The starting design is a 65-residue minibinder that lays two helices and the loop between them against a DUF3293 domain-containing protein from Xanthomonadales. All structures and binding outcomes here come from computation rather than experiment.

Target sequence: MPNTPALMASTSTRPPSAPASSSRPCHKAPDRMPLPESIRRAWRETDYRVRLPHGGYVSIWCGRPLPSQLLALLRHADDPWGYITAWNPAGVRLPLASNKTRQRRLRDELKADRHRFFAGIGVGSNDWREPSLFVPGMTHAQLDAMARRFGQLSVVRGVGAGVAELHELI

Starting design: MEEILKISEEDLEGLSEKDVDSVKLWLFVILYNLRSGGISEKDALENFKPLRDFIKDRKEERRRQ

On the binder's first helix, S22 touches target V92, L25 meets target M8 and A90, and W26 lies across target P89, A90, V92 and L94. Binder F28 rests on target M33, V29 on target G151 and L153, and Y32 on target I170, while N33 hydrogen-bonds to target R148. Loop residue I39 leans against target R148 and R149. On the second helix, D43 forms a salt bridge with target R149, N47 hydrogen-bonds to that arginine's backbone, and F54 touches target V92. Each variant is made from the current lead, initially this design.

Q: How does G38L affect this binder compared with the current lead?

A: It probably underperforms the lead. In the binder's loop, G38 only grazes target R148, whereas leucine packs against it. The pose shifts, and binder L25 and F28 both reach target P34. These added contacts do not explain the decline; the loop may accommodate a bulky side chain poorly.

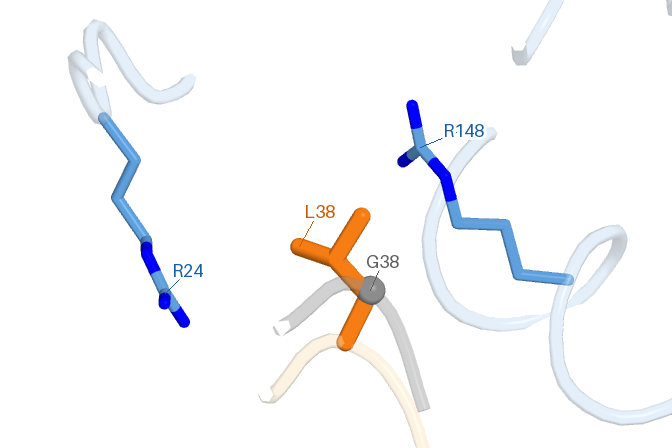
G38L near target R24 and R148, with the old side chain gray, the new one orange and target residues blue. Each close-up shows one of several predicted models, with close polar atoms joined by dashes; a bond that most other predictions lack is treated as absent in the text.

Q: Which better describes the K24N and I39V variant: a stronger binder than the current lead, or a weaker one?

A: A weaker one, as modelled. K24 on the first helix has no steady partner, and asparagine merely brushes target M33. Valine keeps the loop's contacts with target R148 and R149, but the binder moves and its N33 loses the hydrogen bond to target R148. Neither substitution can be blamed individually.

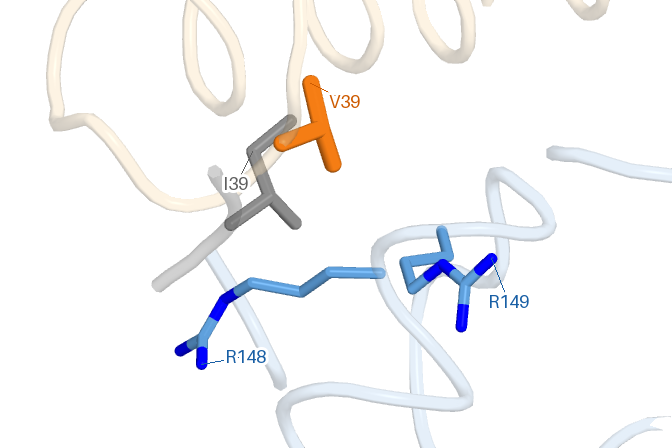
I39V beside target R148 and R149.

Q: What do R35Q and I39E together do to affinity for the target?

A: They are predicted to reduce it sharply. No reliable pose emerges, so new contacts cannot be read. In the lead, R35 on the first helix skims target residues 26 to 30, and I39 packs against target R148 and R149. Glutamate might seem suited to arginines, but their long hydrocarbon stems may prefer a nonpolar neighbour, and R35Q could also contribute.

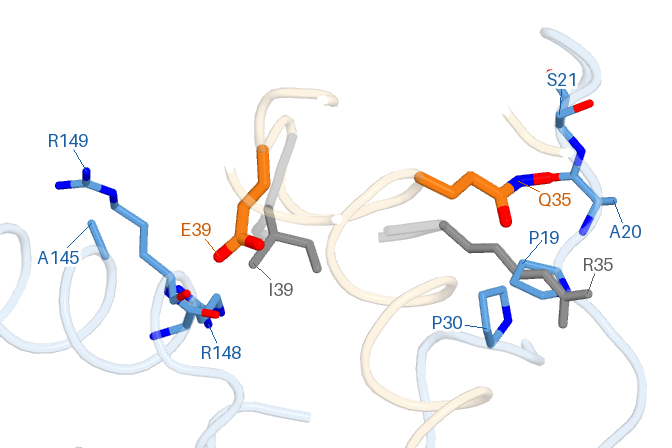
R35Q and I39E, with target residues including P30, R148 and R149.

Q: Is N33Q favourable or unfavourable for binding?

A: Strongly unfavourable, by prediction. Glutamine keeps the asparagine's packing and hydrogen bond with target R148 and adds a bond to the backbone of target L169. The contacts alone do not account for the result. The pose shifts, so the longer side chain may seat the first helix less well.

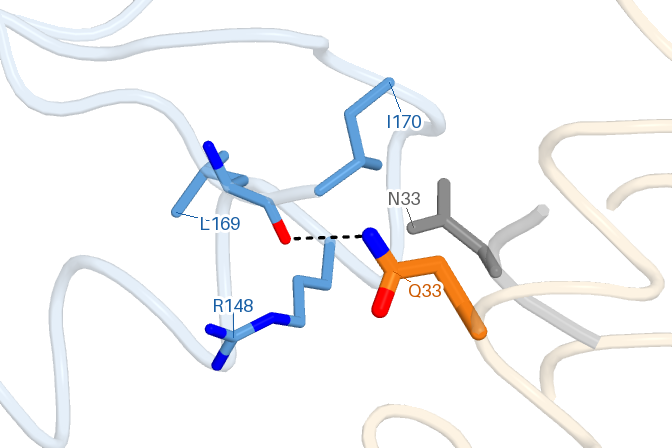
N33Q with target R148, L169 and I170.

Q: Are S22N and R35Y together likely to strengthen binding?

A: No, they probably weaken it. Both lie on the first helix. Asparagine touches target V92 as serine does, while tyrosine grazes only P30 of the target stretch that arginine skims. The binder shifts and loses the hydrogen bond from its N33 to target R148, with no new interaction to compensate.

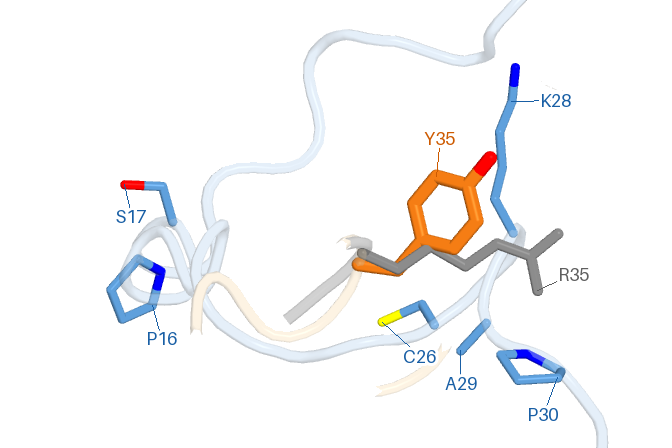
R35Y near target residues including C26, K28, A29 and P30.

Q: How does W26F compare with the current lead?

A: It probably outperforms the lead, and it takes its place. Phenylalanine keeps the tryptophan's contacts with target P89, A90 and V92 but gives up target L94. The binder resettles and its second helix engages: E46 forms a salt bridge with target R105, N47 hydrogen-bonds to target R102, and P50 packs against target L94. The smaller ring may let that helix approach, apparently outweighing the lost bond from binder N33 to target R148.

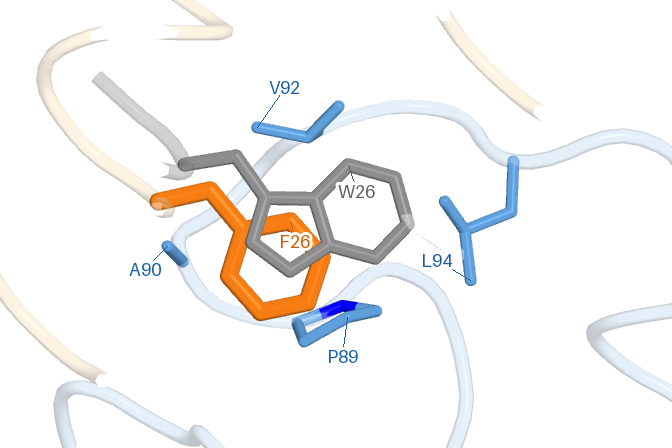
W26F against target P89, A90, V92 and L94.

Q: Is the D57E variant a stronger binder than the current lead, or a weaker one?

A: Neither; it is predicted to bind about equally, so D57 stays. Both acids rest on target P95 from the second helix. As the pose adjusts, binder V29 gains target I170 and Y32 gains target P30, while binder S22 leaves target V92 and P50 leaves target R102. The exchanges seem to cancel.

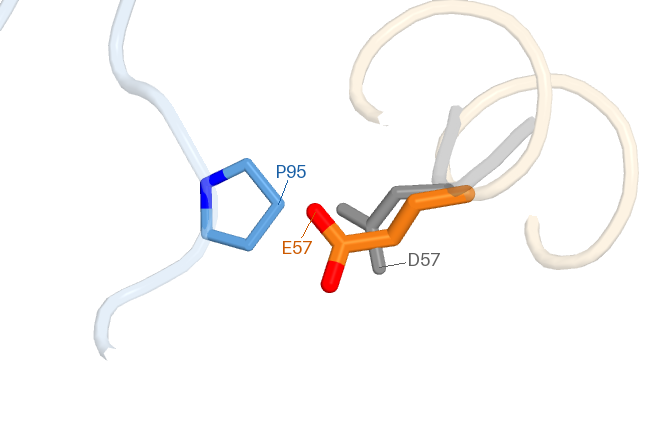
D57E beside target P95, with the old binder laid onto the new pose.

Q: What does N47D do to affinity?

A: It greatly reduces predicted affinity. From the second helix, N47 hydrogen-bonds to both target R102 and the backbone of target R149. Aspartate makes a salt bridge with target R102 but loses the backbone bond, and the pose moves. An amide can donate a hydrogen bond and a carboxylate cannot, which plausibly matters more here than complementary charge.

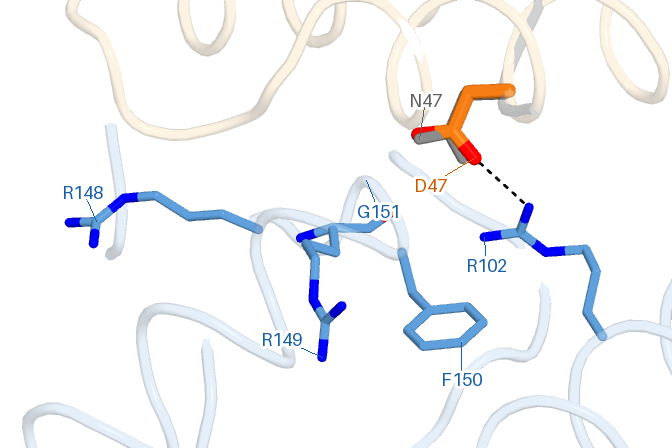
N47D among target R102, R148, R149, F150 and G151, with the old binder laid onto the new pose.

Q: Is combining F28N with D53N favourable or unfavourable?

A: The prediction is very unfavourable. F28 on the first helix covers target P30, M33 and I170, and asparagine retains only M33. On the second helix, D53N loses the hydrogen bond to target S98. Binder Y32 and R35 pick up target P30, but L25 leaves target A90 and P50 leaves target R102. Removing the ring from a nonpolar patch is a plausible cause, though it is not tested alone.

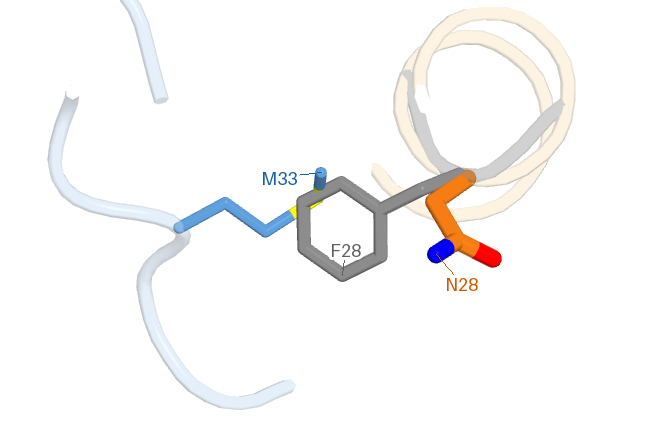
F28N beside target M33, with the old binder laid onto the new pose.

Q: Is the pair F26Q and D53L likely to strengthen binding?

A: No, it probably weakens it. Glutamine still reaches target P89, A90 and V92, but brings a polar group to a nonpolar surface. Leucine cannot hydrogen-bond to target S98 and only brushes it and target P95. Binder L51 gains target V92, while S22 loses that contact, V29 loses target A90, and E46 loses its salt bridge to target R105. Either substitution could contribute.

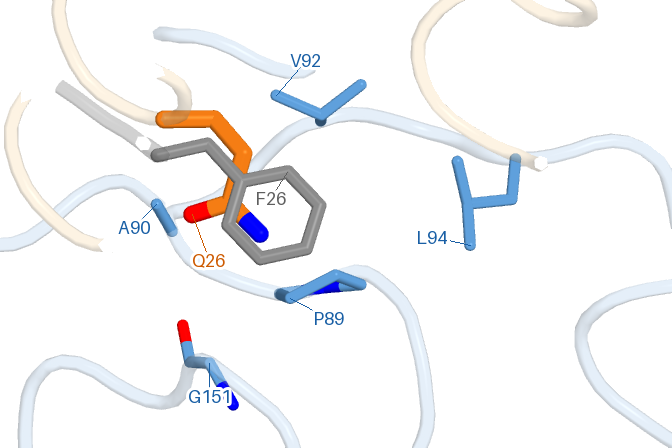
F26Q with target P89, A90, V92, L94 and G151.

Q: How do K24R and D43E together affect the binder relative to the current lead?

A: The variant probably underperforms it. Neither lysine nor arginine at binder position 24 holds a target partner, and E43 keeps the packing and salt bridge with target R149. However, the pose shifts and binder E46 loses its bridge to target R105. The longer acid may displace the second helix, although K24R cannot be excluded.

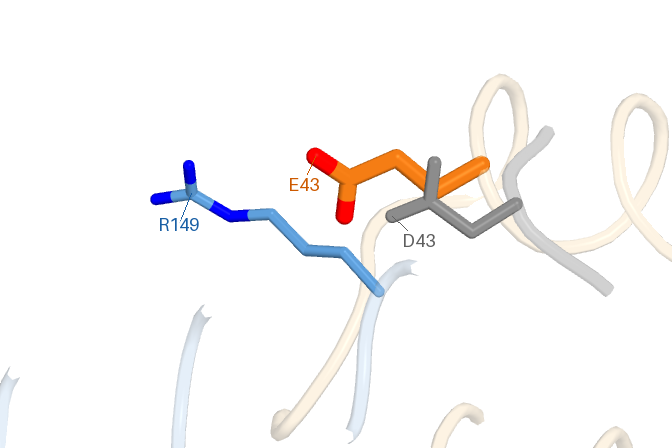
D43E beside target R149.

Q: Does F28I with F54R make a stronger binder than the current lead, or a weaker one?

A: A much weaker one is predicted, with no dependable pose. The variant removes two rings: F28 from target P30, M33 and I170, and F54, on the second helix, from target V92 and R93. Arginine also puts positive charge near target R93, which may be repulsive, but the two effects cannot be separated.

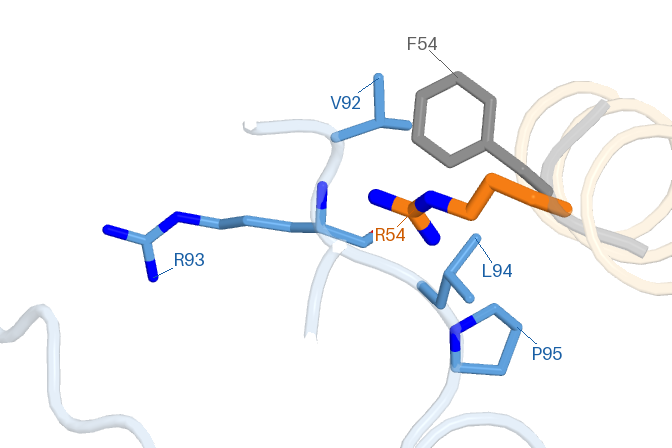
F54R near target V92, R93, L94 and P95, with the variant laid onto the earlier design's pose.

Q: What does F28Y do to affinity for the target?

A: It leaves predicted affinity about the same, and F28 is kept. Tyrosine still packs against target M33 and I170, trades target P30 for D31 and R32, and hydrogen-bonds to the backbone of target D31 and M33. Binder Y32 takes over target P30. Keeping a ring seems sufficient; the new bonds may only repay the cost of stripping water from polar groups.

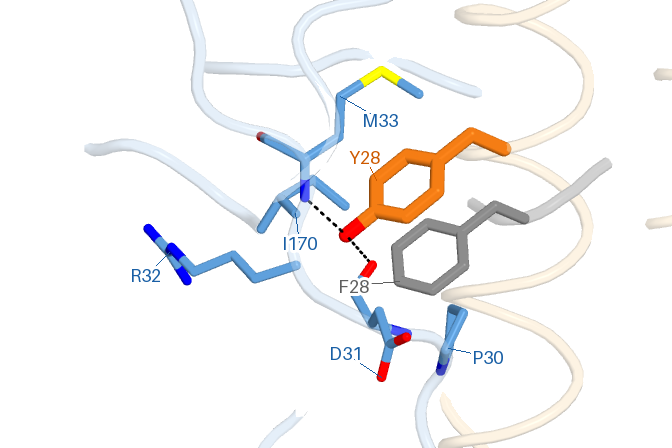
F28Y among target P30, D31, R32, M33 and I170.

Q: Is D43T favourable or unfavourable for binding?

A: Unfavourable, according to the model. Threonine still touches target R149 but has no charge for a salt bridge. The pose shifts and binder E46 again loses target R105. Together with the variant containing D43E, this suggests that both the charge and the short reach of aspartate help position the second helix.

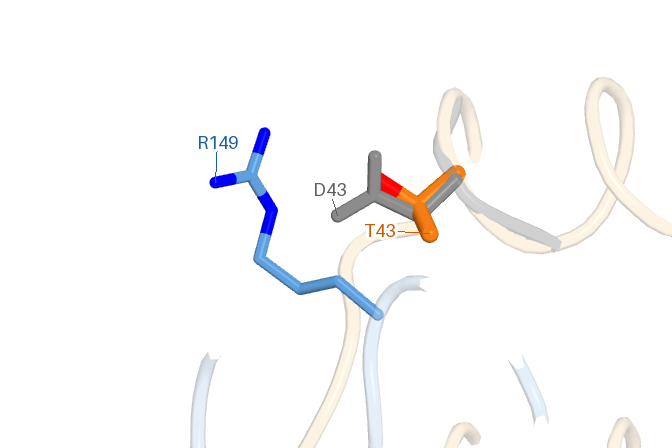
D43T beside target R149, with the old binder laid onto the new pose.

Q: Is D53T likely to strengthen binding?

A: No, it is probably neutral, and D53 remains. Threonine gives up the hydrogen bond to target S98 and just grazes target P95. Binder S22, P50 and D57 also lose target V92, R102 and P95, respectively. These interactions appear dispensable, which makes F28N and F26Q the likelier causes in the earlier pairs involving position 53, without proving it.

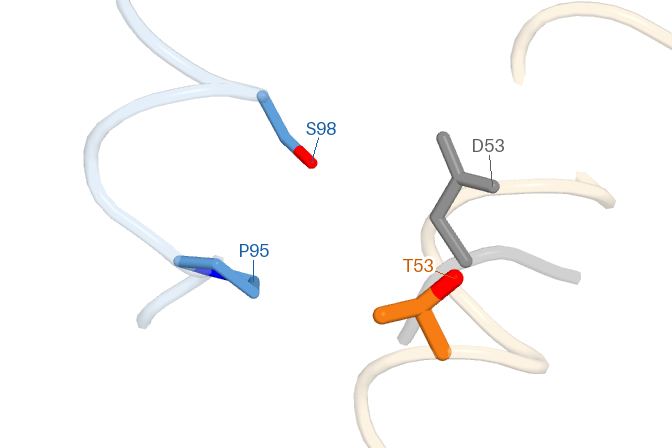
D53T near target P95 and S98.

Q: How does N33D compare with the current lead?

A: It probably matches the lead, which keeps N33. Both side chains pack against target R148, and although the pose moves, aspartate forms no salt bridge. Given the result for N33Q on the starting design, length may matter more than charge at this position.

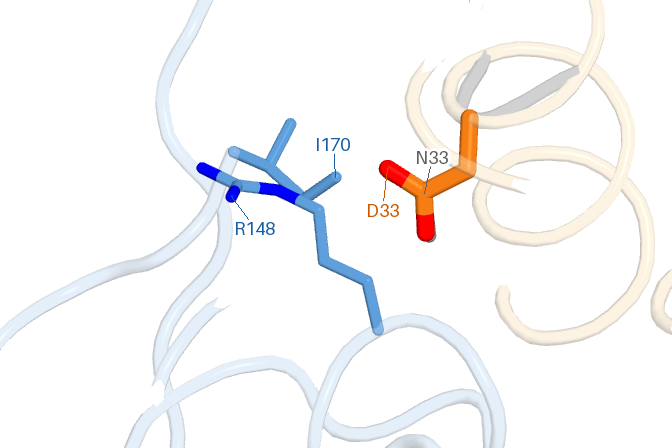
N33D near target R148 and I170, with the old binder laid onto the new pose.

Q: Is the K6T and L25I variant stronger than the current lead, or weaker?

A: Neither; its modelled binding is about equivalent, and it is not carried forward. Binder position 6, in a loop, has no steady target contact either way. L25 touches target M33, A90 and L153, whereas isoleucine keeps only M33. Binder F26 also loses target V92, but new packing of V29 on target I170 and E46 on target R105 may compensate.

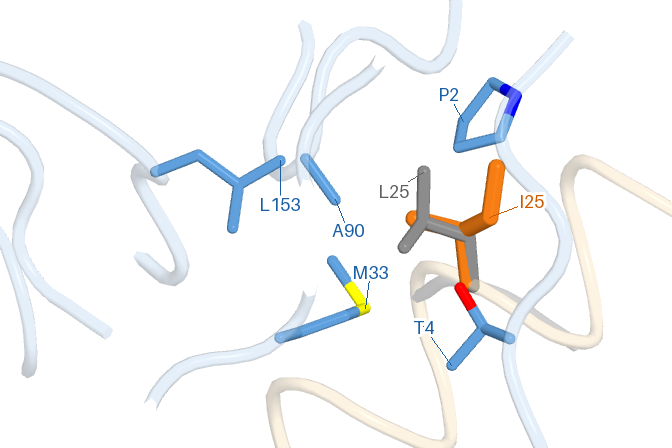
L25I with target residues including M33, A90 and L153, with the old binder laid onto the new pose.

Q: What does F26K do to affinity?

A: It is expected to reduce it severely, and no trustworthy pose is found. Lysine replaces the ring covering target P89, A90 and V92 with a flexible, charged chain. Burying a charge on this nonpolar patch is probably costly.

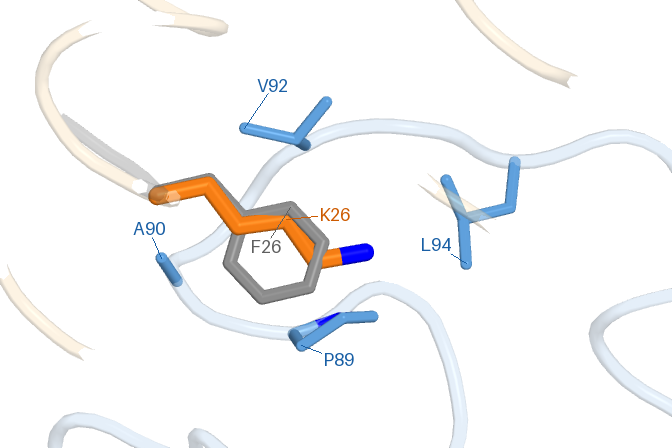
F26K with target P89, A90, V92 and L94.

Q: Are G38A and P50A together favourable or unfavourable?

A: Favourable, by prediction, and this variant becomes the current lead. A38 only grazes target R148, as glycine does, and A50 keeps the contact with target L94 while dropping target R102. The pose shifts, but no added contact explains the gain. Alanine suits a helix better than proline and restricts a loop more than glycine, so either substitution might steady the binder.

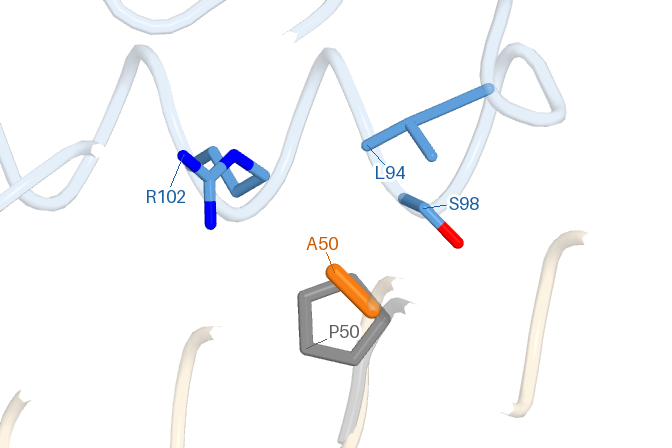
P50A with target L94, S98 and R102.

The best design overall carries W26F, G38A and P50A. It is predicted to bind far better than the starting design, and its modelled interface is confident.

Final design: MEEILKISEEDLEGLSEKDVDSVKLFLFVILYNLRSGAISEKDALENFKALRDFIKDRKEERRRQ

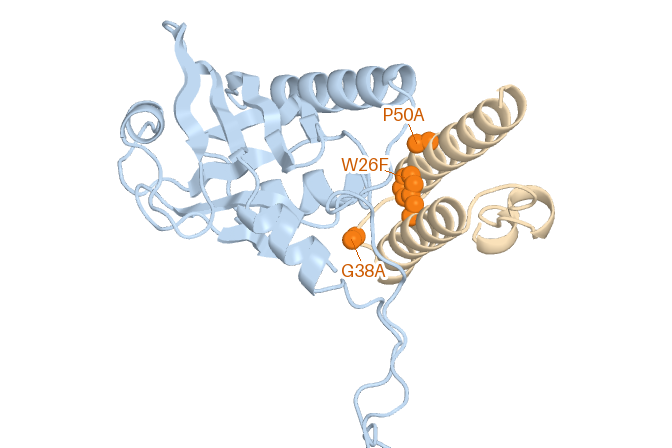
The final complex, with the target pale blue, the binder pale orange and side chains that differ from the start as orange spheres.

For this target, the predictions favour a nonpolar face flanked by well-placed polar groups. At binder position 26, over target P89, A90 and V92, phenylalanine does better than tryptophan. Position 28 accepts phenylalanine or tyrosine against target M33. Binder L25, V29, Y32, I39 and F54 complete the packing, though none is tested alone.

On the second helix, the predictions favour aspartate at 43 for target R149, asparagine at 47 for target R102 and the R149 backbone, and retaining the bridge from E46 to target R105. They also favour a short side chain at binder position 33 and the pair of alanines at 38 and 50, while positions 53 and 57 tolerate some change.

They argue against lysine at binder position 26, glutamine at 33, leucine at 38, threonine at 43 and aspartate at 47, and, less directly, against removing the rings at 28 and 54. Although the target presents several arginines, an extra acid or an extra contact does not by itself improve predicted binding.